The target is a YozE SAM-like domain-containing protein from Roseococcus, or possibly one domain of it, and its binding site poses a mixed chemical problem. Small hydrophobic patches on helices lie among charges of both signs, exposed loop backbone and the two ends of the chain. A binder has to cover the nonpolar surface while giving the polar groups suitable partners.

Target sequence: MLSFQEYVETCRFEDSPEADFVQRAQADGRVAGASSWEELREYLEGELNADAEEMEAAKSVWQAFEQAQVR

The starting design is a nanobody (VHH): QVKLEESGGGSVQAGGSLRLSCAASGHLENVLYTGWFRQVPGKEREGVARILARTGNTWYADSVRDRFTISQDNAKNTVYLQMNSLKLEDTAIYYCTLVQLDSYYGPVTETVWGQGTQVTVSS

Backbone model:
Amino acid sequence: MLSFQEYVETCRFEDSPEADFVQRAQADGRVAGASSWEELREYLEGELNADAEEMEAAKSVWQAFEQAQVR
Amino acid sequence: QVKLEESGGGSVQAGGSLRLSCAASGHLENVLYTGWFRQVPGKEREGVARILARTGNTWYADSVRDRFTISQDNAKNTVYLQMNSLKLEDTAIYYCTLVQLDSYYGPVTETVWGQGTQVTVSS
């Protein structure tokens, strides 16, 4: 129903590691285009060499995206 | 506290049209999207359509694509579902839902549901 790309285009985070991650997602279509947390994690760790702070922020944003889904 | 008021439901013959309205009131800080679900008693609730508040981008279930149109009027805080070419299988209770960000800080969302409106399609 809601894609991660659509979520990051419309969500708002202020002055936080989560906000920094959202900016990266808006600038990198492979980040925003991830279809699962596992796909996103593998790309961030393996190709972008994200550090622990960014990995925590990415997980937090992904969990917020999942909580925004209505079932 | 946010409230949703649905209207426009009722009975119609197959091939007919109805327009549902969902008016939101209360503390609307950062609406992410508004949408419609439907439920036939004894079956699981299914998504019908949703519209993103900021961009207006829409999504439709395959079963209603090209027959239903979701739209929004931000000046009235109202979302509409135009239902054309109605079929017997469209008979259900239709629920409006709204998802918004909960606060200044944090990714938490809250979800609000309307009380539902009956749509009955007969042949």

Numbering runs sequentially along each chain, without an antibody scheme. All structures here are computed, as is every verdict on whether a change strengthens, weakens or preserves binding; nothing is measured.

In the starting model, the nanobody's CDR1 places L32 against target Y7 and T10, while its Y33 hydrogen-bonds to the backbone of target A68 and V70. In CDR2, R50 forms a salt bridge with target E6 and a hydrogen bond to the backbone of target M1. CDR3 reaches target R12, F13, Q67 and A68, and framework residues F37 and W113 cover target V70. Every change below is made in the nanobody.

## Variant 1: L32Y and R50E

With L32Y and R50E, computed binding goes down relative to the starting design. The complex cannot be modelled reliably, so any explanation rests on the old contacts. Glutamate would put a negative charge where R50 pairs with acidic target E6, and tyrosine may crowd target Y7 and T10.

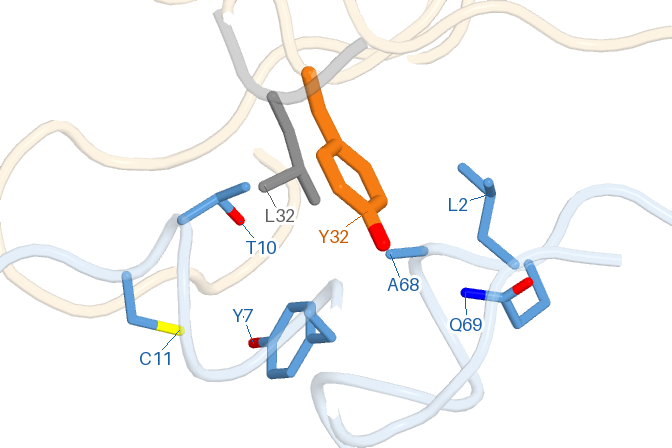
L32Y near target Y7, T10 and C11, with the old side chain in gray, the new one in orange and target residues in blue. Each close-up shows one of several predicted models, with close polar atoms joined by dashes; the text goes by what most predictions agree on, which may be fewer bonds.

## Variant 2: R50Y and R54W

The variant carrying R50Y and R54W is predicted to bind far more weakly, and its position on the target is uncertain. Tyrosine cannot reproduce the salt bridge to target E6. Tryptophan removes a positive charge near target R12, but any relief may be outweighed by its bulk beside target T10 or by the loss of R50.

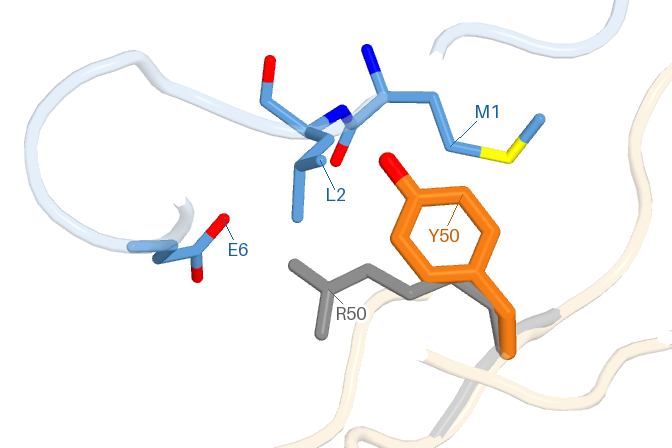
R50Y near target M1, L2 and E6, overlaid on the earlier design's pose.

## Variant 3: N57Q and V99L

N57Q with V99L comes out far behind in the prediction, with no dependable model of the complex. The original N57 only grazes target E9, and V99 only brushes target A68 and V70. Both changes add a single carbon, and such light contacts do not explain so large a drop.

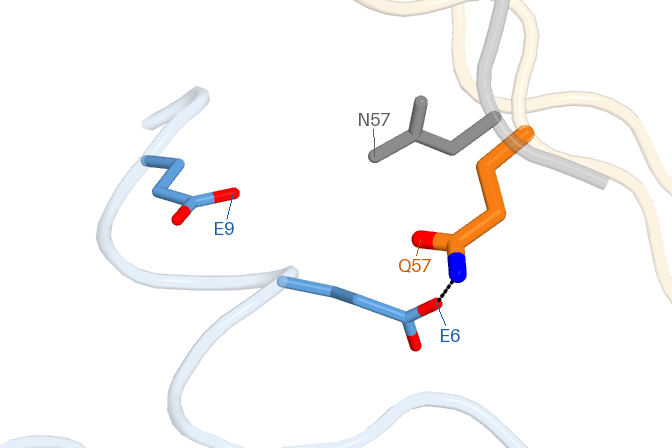
N57Q near target E6 and E9.

## Variant 4: L32W and R50I

Combining L32W and R50I is predicted to be strongly deleterious. No trustworthy binding geometry emerges. Isoleucine can make neither of the arginine's polar links to target M1 and E6, and tryptophan may be too large for leucine's place against target Y7 and T10.

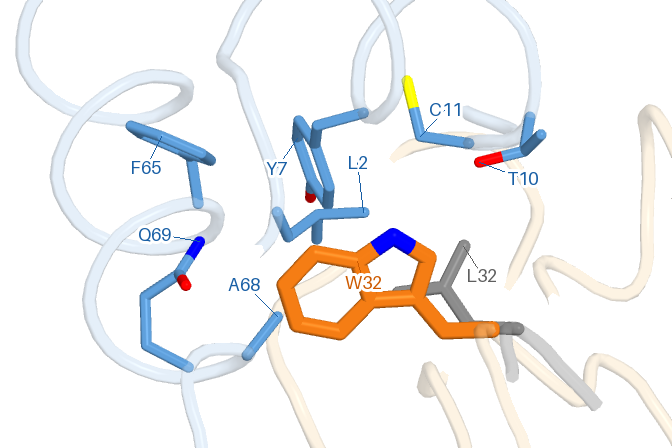
L32W near target Y7, T10, F65 and A68, overlaid on the earlier design's pose.

## Variant 5: Y105I and P107G

Y105I and P107G together are predicted to be about neutral. Neither tyrosine nor isoleucine at 105 has a lasting contact with the target. P107 rests against target F13, whereas glycine only skims target Y7, F13 and A64, suggesting that this proline contact is dispensable. The starting design remains the running best.

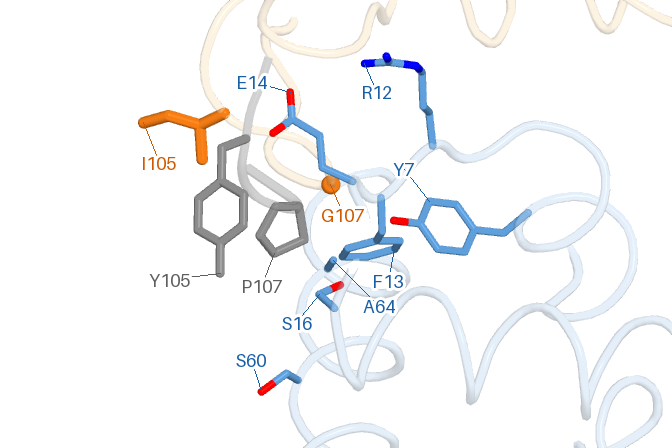
P107G and Y105I, with target Y7, F13, E14 and A64.

## Variant 6: L52F and N57D

Computed binding falls sharply with L52F and N57D, and the model cannot place the nanobody with confidence. L52 lies against target E6, where a rigid ring may fit poorly. Aspartate at 57 would bring a negative charge close to target E9, so repulsion is another plausible cause.

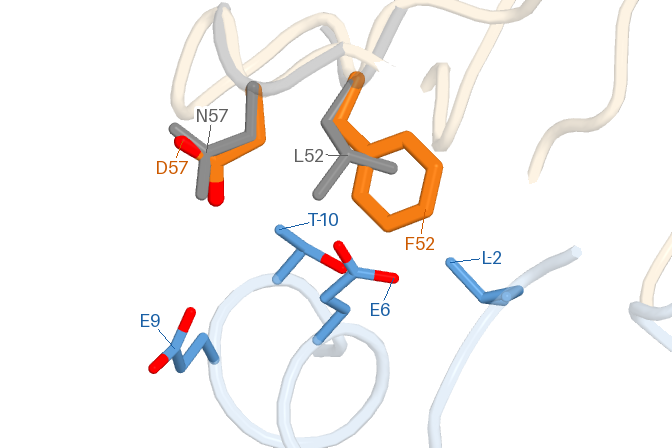
L52F and N57D near target E6, E9 and T10, overlaid on the earlier design's pose.

## Variant 7: T55S and V99L

The T55S and V99L variant scores far below the running best in the prediction, again without a reliable pose. T55 has no persistent target contact to lose. V99L has now appeared in two large drops with different partners, hinting at limited room near target A68 and V70, though it is never tested alone.

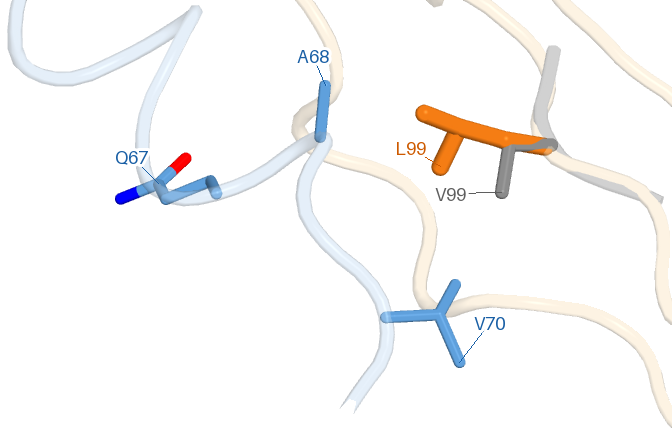
V99L near target Q67, A68 and V70, overlaid on the earlier design's pose.

## Variant 8: G106P and T109I

With G106P and T109I, computed binding goes up by a large margin. Isoleucine gives up threonine's hydrogen bond to the backbone of target Q67 but lies across target A64, Q67 and A68, a helix face whose alanines should suit a nonpolar partner. Position 106 has no stable target contact before or after, although proline may stiffen CDR3. Their contributions cannot be separated.

Elsewhere, nanobody N30 and L32 gain hydrogen bonds to target R12 and T10, while Y33 and R50 lose theirs to target V70 and M1. Both changes are carried forward in the new running best.

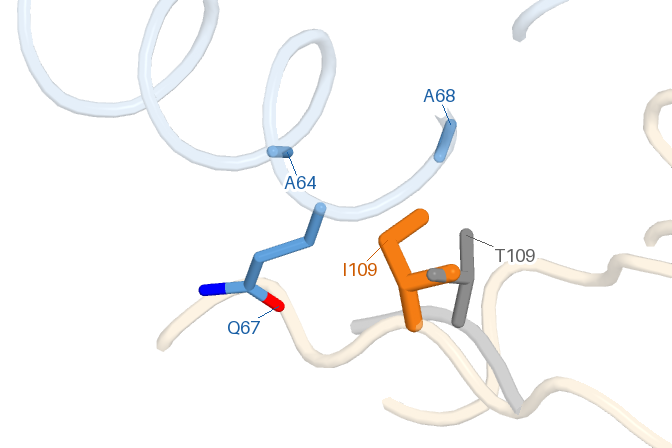
T109I near target A64, Q67 and A68.

## Variant 9: L101Y and P107K

Adding L101Y and P107K is predicted to make the nanobody bind more tightly. In the running best, L101 touches target F13; tyrosine spans target C11, R12 and F13 and hydrogen-bonds to the R12 backbone. A broad ring with a polar tip seems well matched to this loop. Lysine at 107 trades proline's contact with target F13 for glancing ones with target S60, A64 and Q67, so tyrosine is the likelier contributor, though this is unproven.

Nanobody Y33 and R50 regain their lost hydrogen bonds and R54 gains one to target T10, while those from N30 and L32 disappear. This variant becomes the running best, keeping both changes.

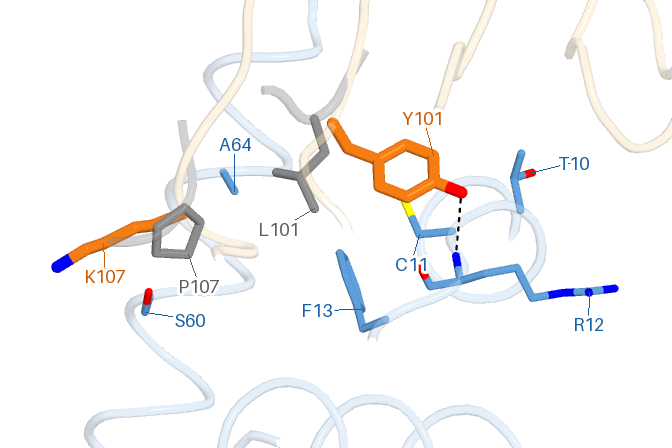
L101Y and P107K, with target C11, R12, F13, S60 and A64.

## Variant 10: L32G and Y33L

L32G with Y33L lowers computed binding greatly and leaves the arrangement of the complex unresolved. Glycine removes the side chain that covers target Y7 and T10. Leucine at 33 might still meet target L2, but it has no hydroxyl for the backbone of target A68 and V70.

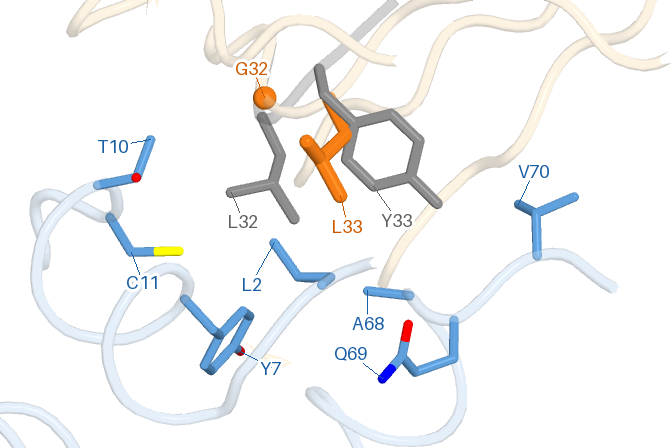
Y33L and L32G near target L2, Y7, T10, A68 and V70, overlaid on the earlier design's pose.

## Variant 11: Y101L and Y104N

The pair Y101L and Y104N finishes far behind in the prediction. The restored leucine leaves the target's C11 to F13 loop for target Y7, and the hydrogen bond to target R12 is gone. Asparagine at 104 still touches target E14, as tyrosine does. Nanobody I109 also loses target A64 and Q67, suggesting a wider shift of CDR3.

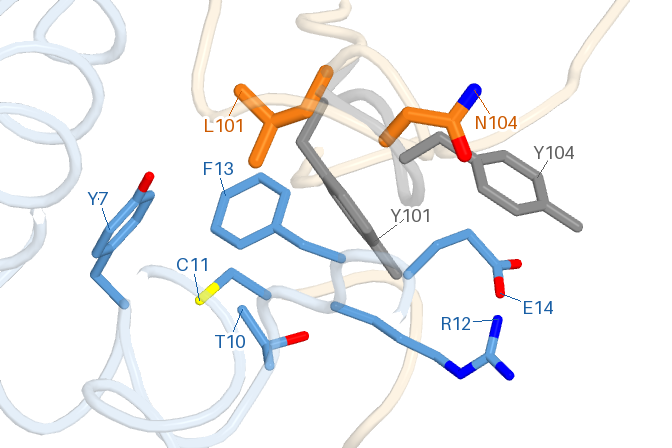
Y101L and Y104N, with target Y7, C11, R12, F13 and E14.

## Variant 12: V99N and Y101R

V99N and Y101R are predicted to be highly deleterious together, and no convincing complex results. Asparagine puts a polar amide where V99 now sits against target A68. Arginine at 101 can donate hydrogen bonds, but it lacks the ring and may be repelled by target R12.

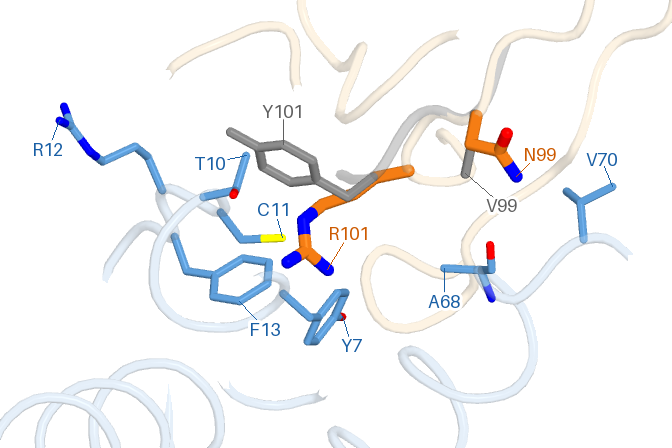
Y101R and V99N near target R12, F13, A68 and V70, overlaid on the earlier design's pose.

## Variant 13: Y101L and S103E

With Y101L and S103E, the nanobody is expected to bind much more weakly. Leucine again moves to target Y7, and nanobody I109 again slips off target A64 and Q67. The backbone hydrogen bond between nanobody S103 and target E14 is lost too, with glutamate only skirting target R12 and F13. The repeated pattern suggests that Y101 helps hold CDR3 in place.

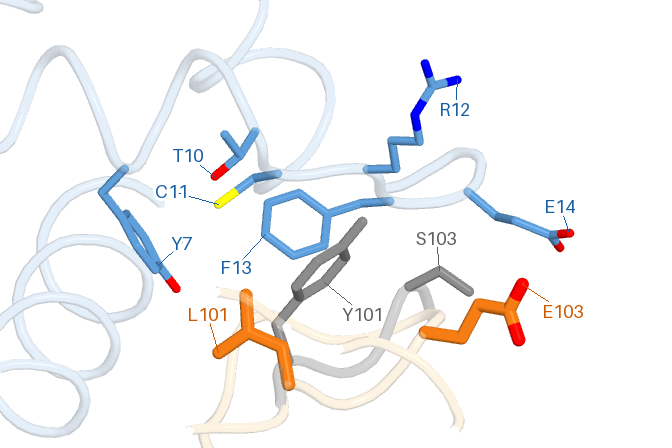
Y101L and S103E, with target Y7, R12, F13 and E14.

## Variant 14: R50N and Y101H

R50N plus Y101H scores well below the running best in computed binding, a large loss. Histidine keeps the contacts with target C11, R12 and F13, including the hydrogen bond, whereas asparagine loses hold of target M1 and E6. That points toward R50N, but histidine is not cleared: hydrogen bonds from nanobody Y33, R54 and S103 also vanish, despite some new contacts around target T10.

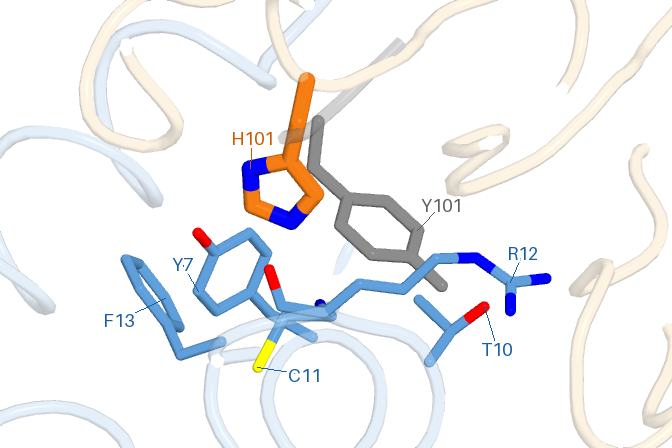
Y101H near target C11, R12 and F13.

## Variant 15: Y33E and R50L

Computed binding goes down steeply with Y33E and R50L, and the docking is too uncertain to interpret. Glutamate lacks tyrosine's ring for target L2 and cannot normally donate a hydrogen bond to the backbone of target A68 or V70. Leucine at 50 removes the salt bridge to target E6.

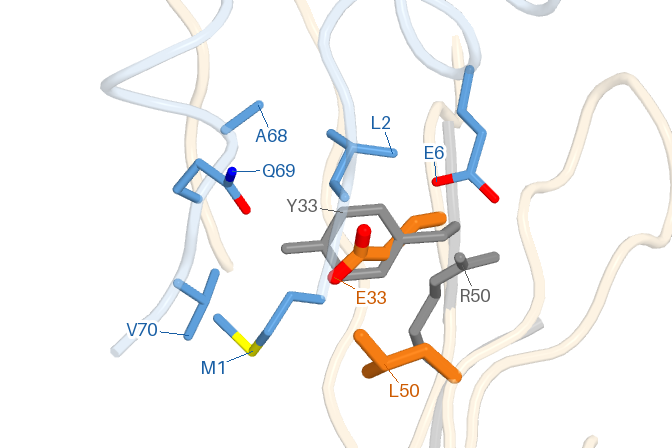
Y33E and R50L near target M1, E6, A68 and V70, overlaid on the earlier design's pose.

## Variant 16: L32M and Y101K

The prediction puts L32M with Y101K far behind and offers no secure pose. Methionine is a fairly mild substitute against target Y7 and T10, though more flexible than leucine. Lysine seems the harsher change, replacing the ring with a positive charge beside target R12.

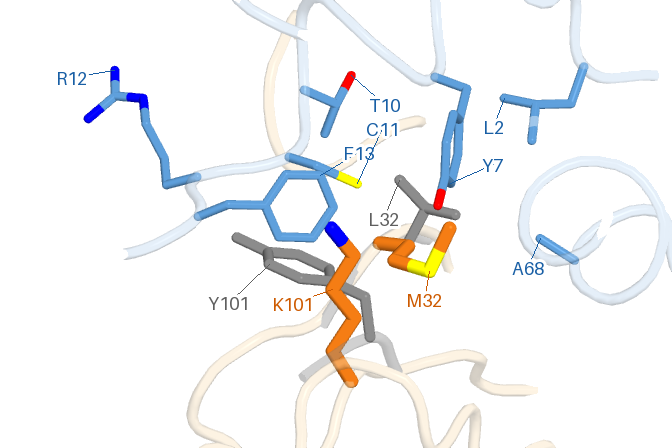
Y101K and L32M near target Y7, T10, R12 and F13, overlaid on the earlier design's pose.

## Variant 17: R54M and Y101F

R54M and Y101F give a variant predicted to bind far more weakly. Phenylalanine still touches target C11 and R12 but loses target F13 and the hydrogen bond. Methionine keeps contact with target T10, yet drops the arginine's hydrogen bonds to the backbone of target E9 and T10. These polar links appear to be worth more than relieving the like-charge pairing with target R12.

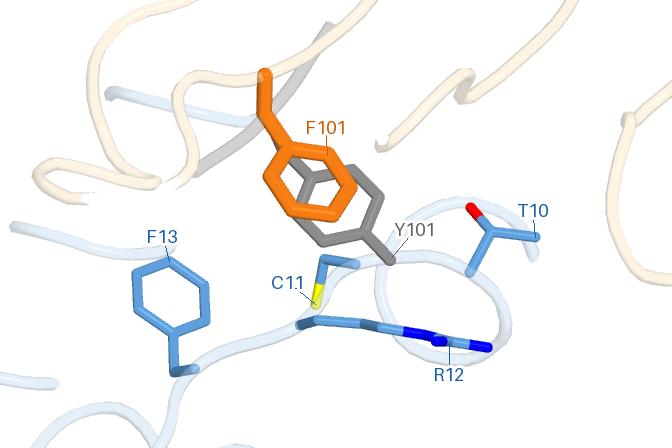
Y101F near target T10, C11, R12 and F13.

## The overall best design

Variant 9 is the overall best, carrying L101Y, G106P, P107K and T109I. It is predicted to bind far more tightly than the starting design, and its interface is modelled with confidence.

Final sequence: QVKLEESGGGSVQAGGSLRLSCAASGHLENVLYTGWFRQVPGKEREGVARILARTGNTWYADSVRDRFTISQDNAKNTVYLQMNSLKLEDTAIYYCTLVQYDSYYPKVIETVWGQGTQVTVSS

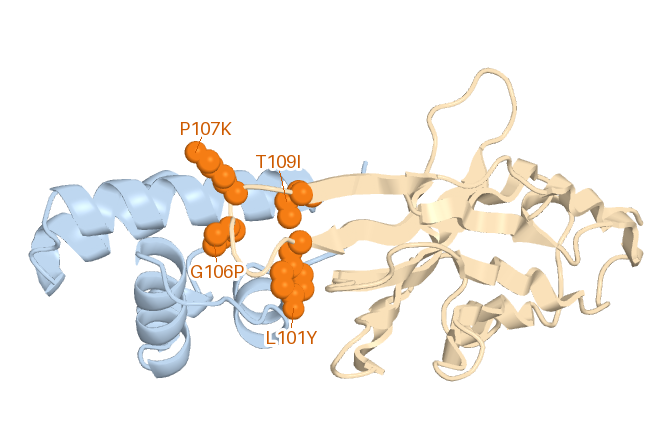
The final complex, with the target in pale blue, the binder in pale orange and side chains that differ from the start as orange spheres.

## What this target wants

Because all changes come in pairs, preferences at single positions are inferences. The predictions favor a nanobody with a hydrogen-bonding aromatic at 101, preferably tyrosine, across target C11 to F13. They also favor isoleucine at 109 on the target's A64 to A68 helix face, together with proline at 106, which meets target F13 and E18 in the final model.

Much of the remaining interface is best preserved. The nanobody's R50 supplies a long, positive side chain for target E6 and M1, and every variant replacing it is predicted to bind more weakly. Its Y33 and R54 offer hydrogen bonds to exposed target backbone, and its L32, L52 and V99 provide modestly sized nonpolar contacts. Framework F37 and W113 cover target V70 but are untested, while nanobody positions 105 and 107 look tolerant.

The predictions argue against extra bulk at nanobody positions 32, 52 and 99, acidic side chains facing target E6 or E9, a positive charge at 101, and removing the hydrogen-bond donors at 33, 50, 54 or 101.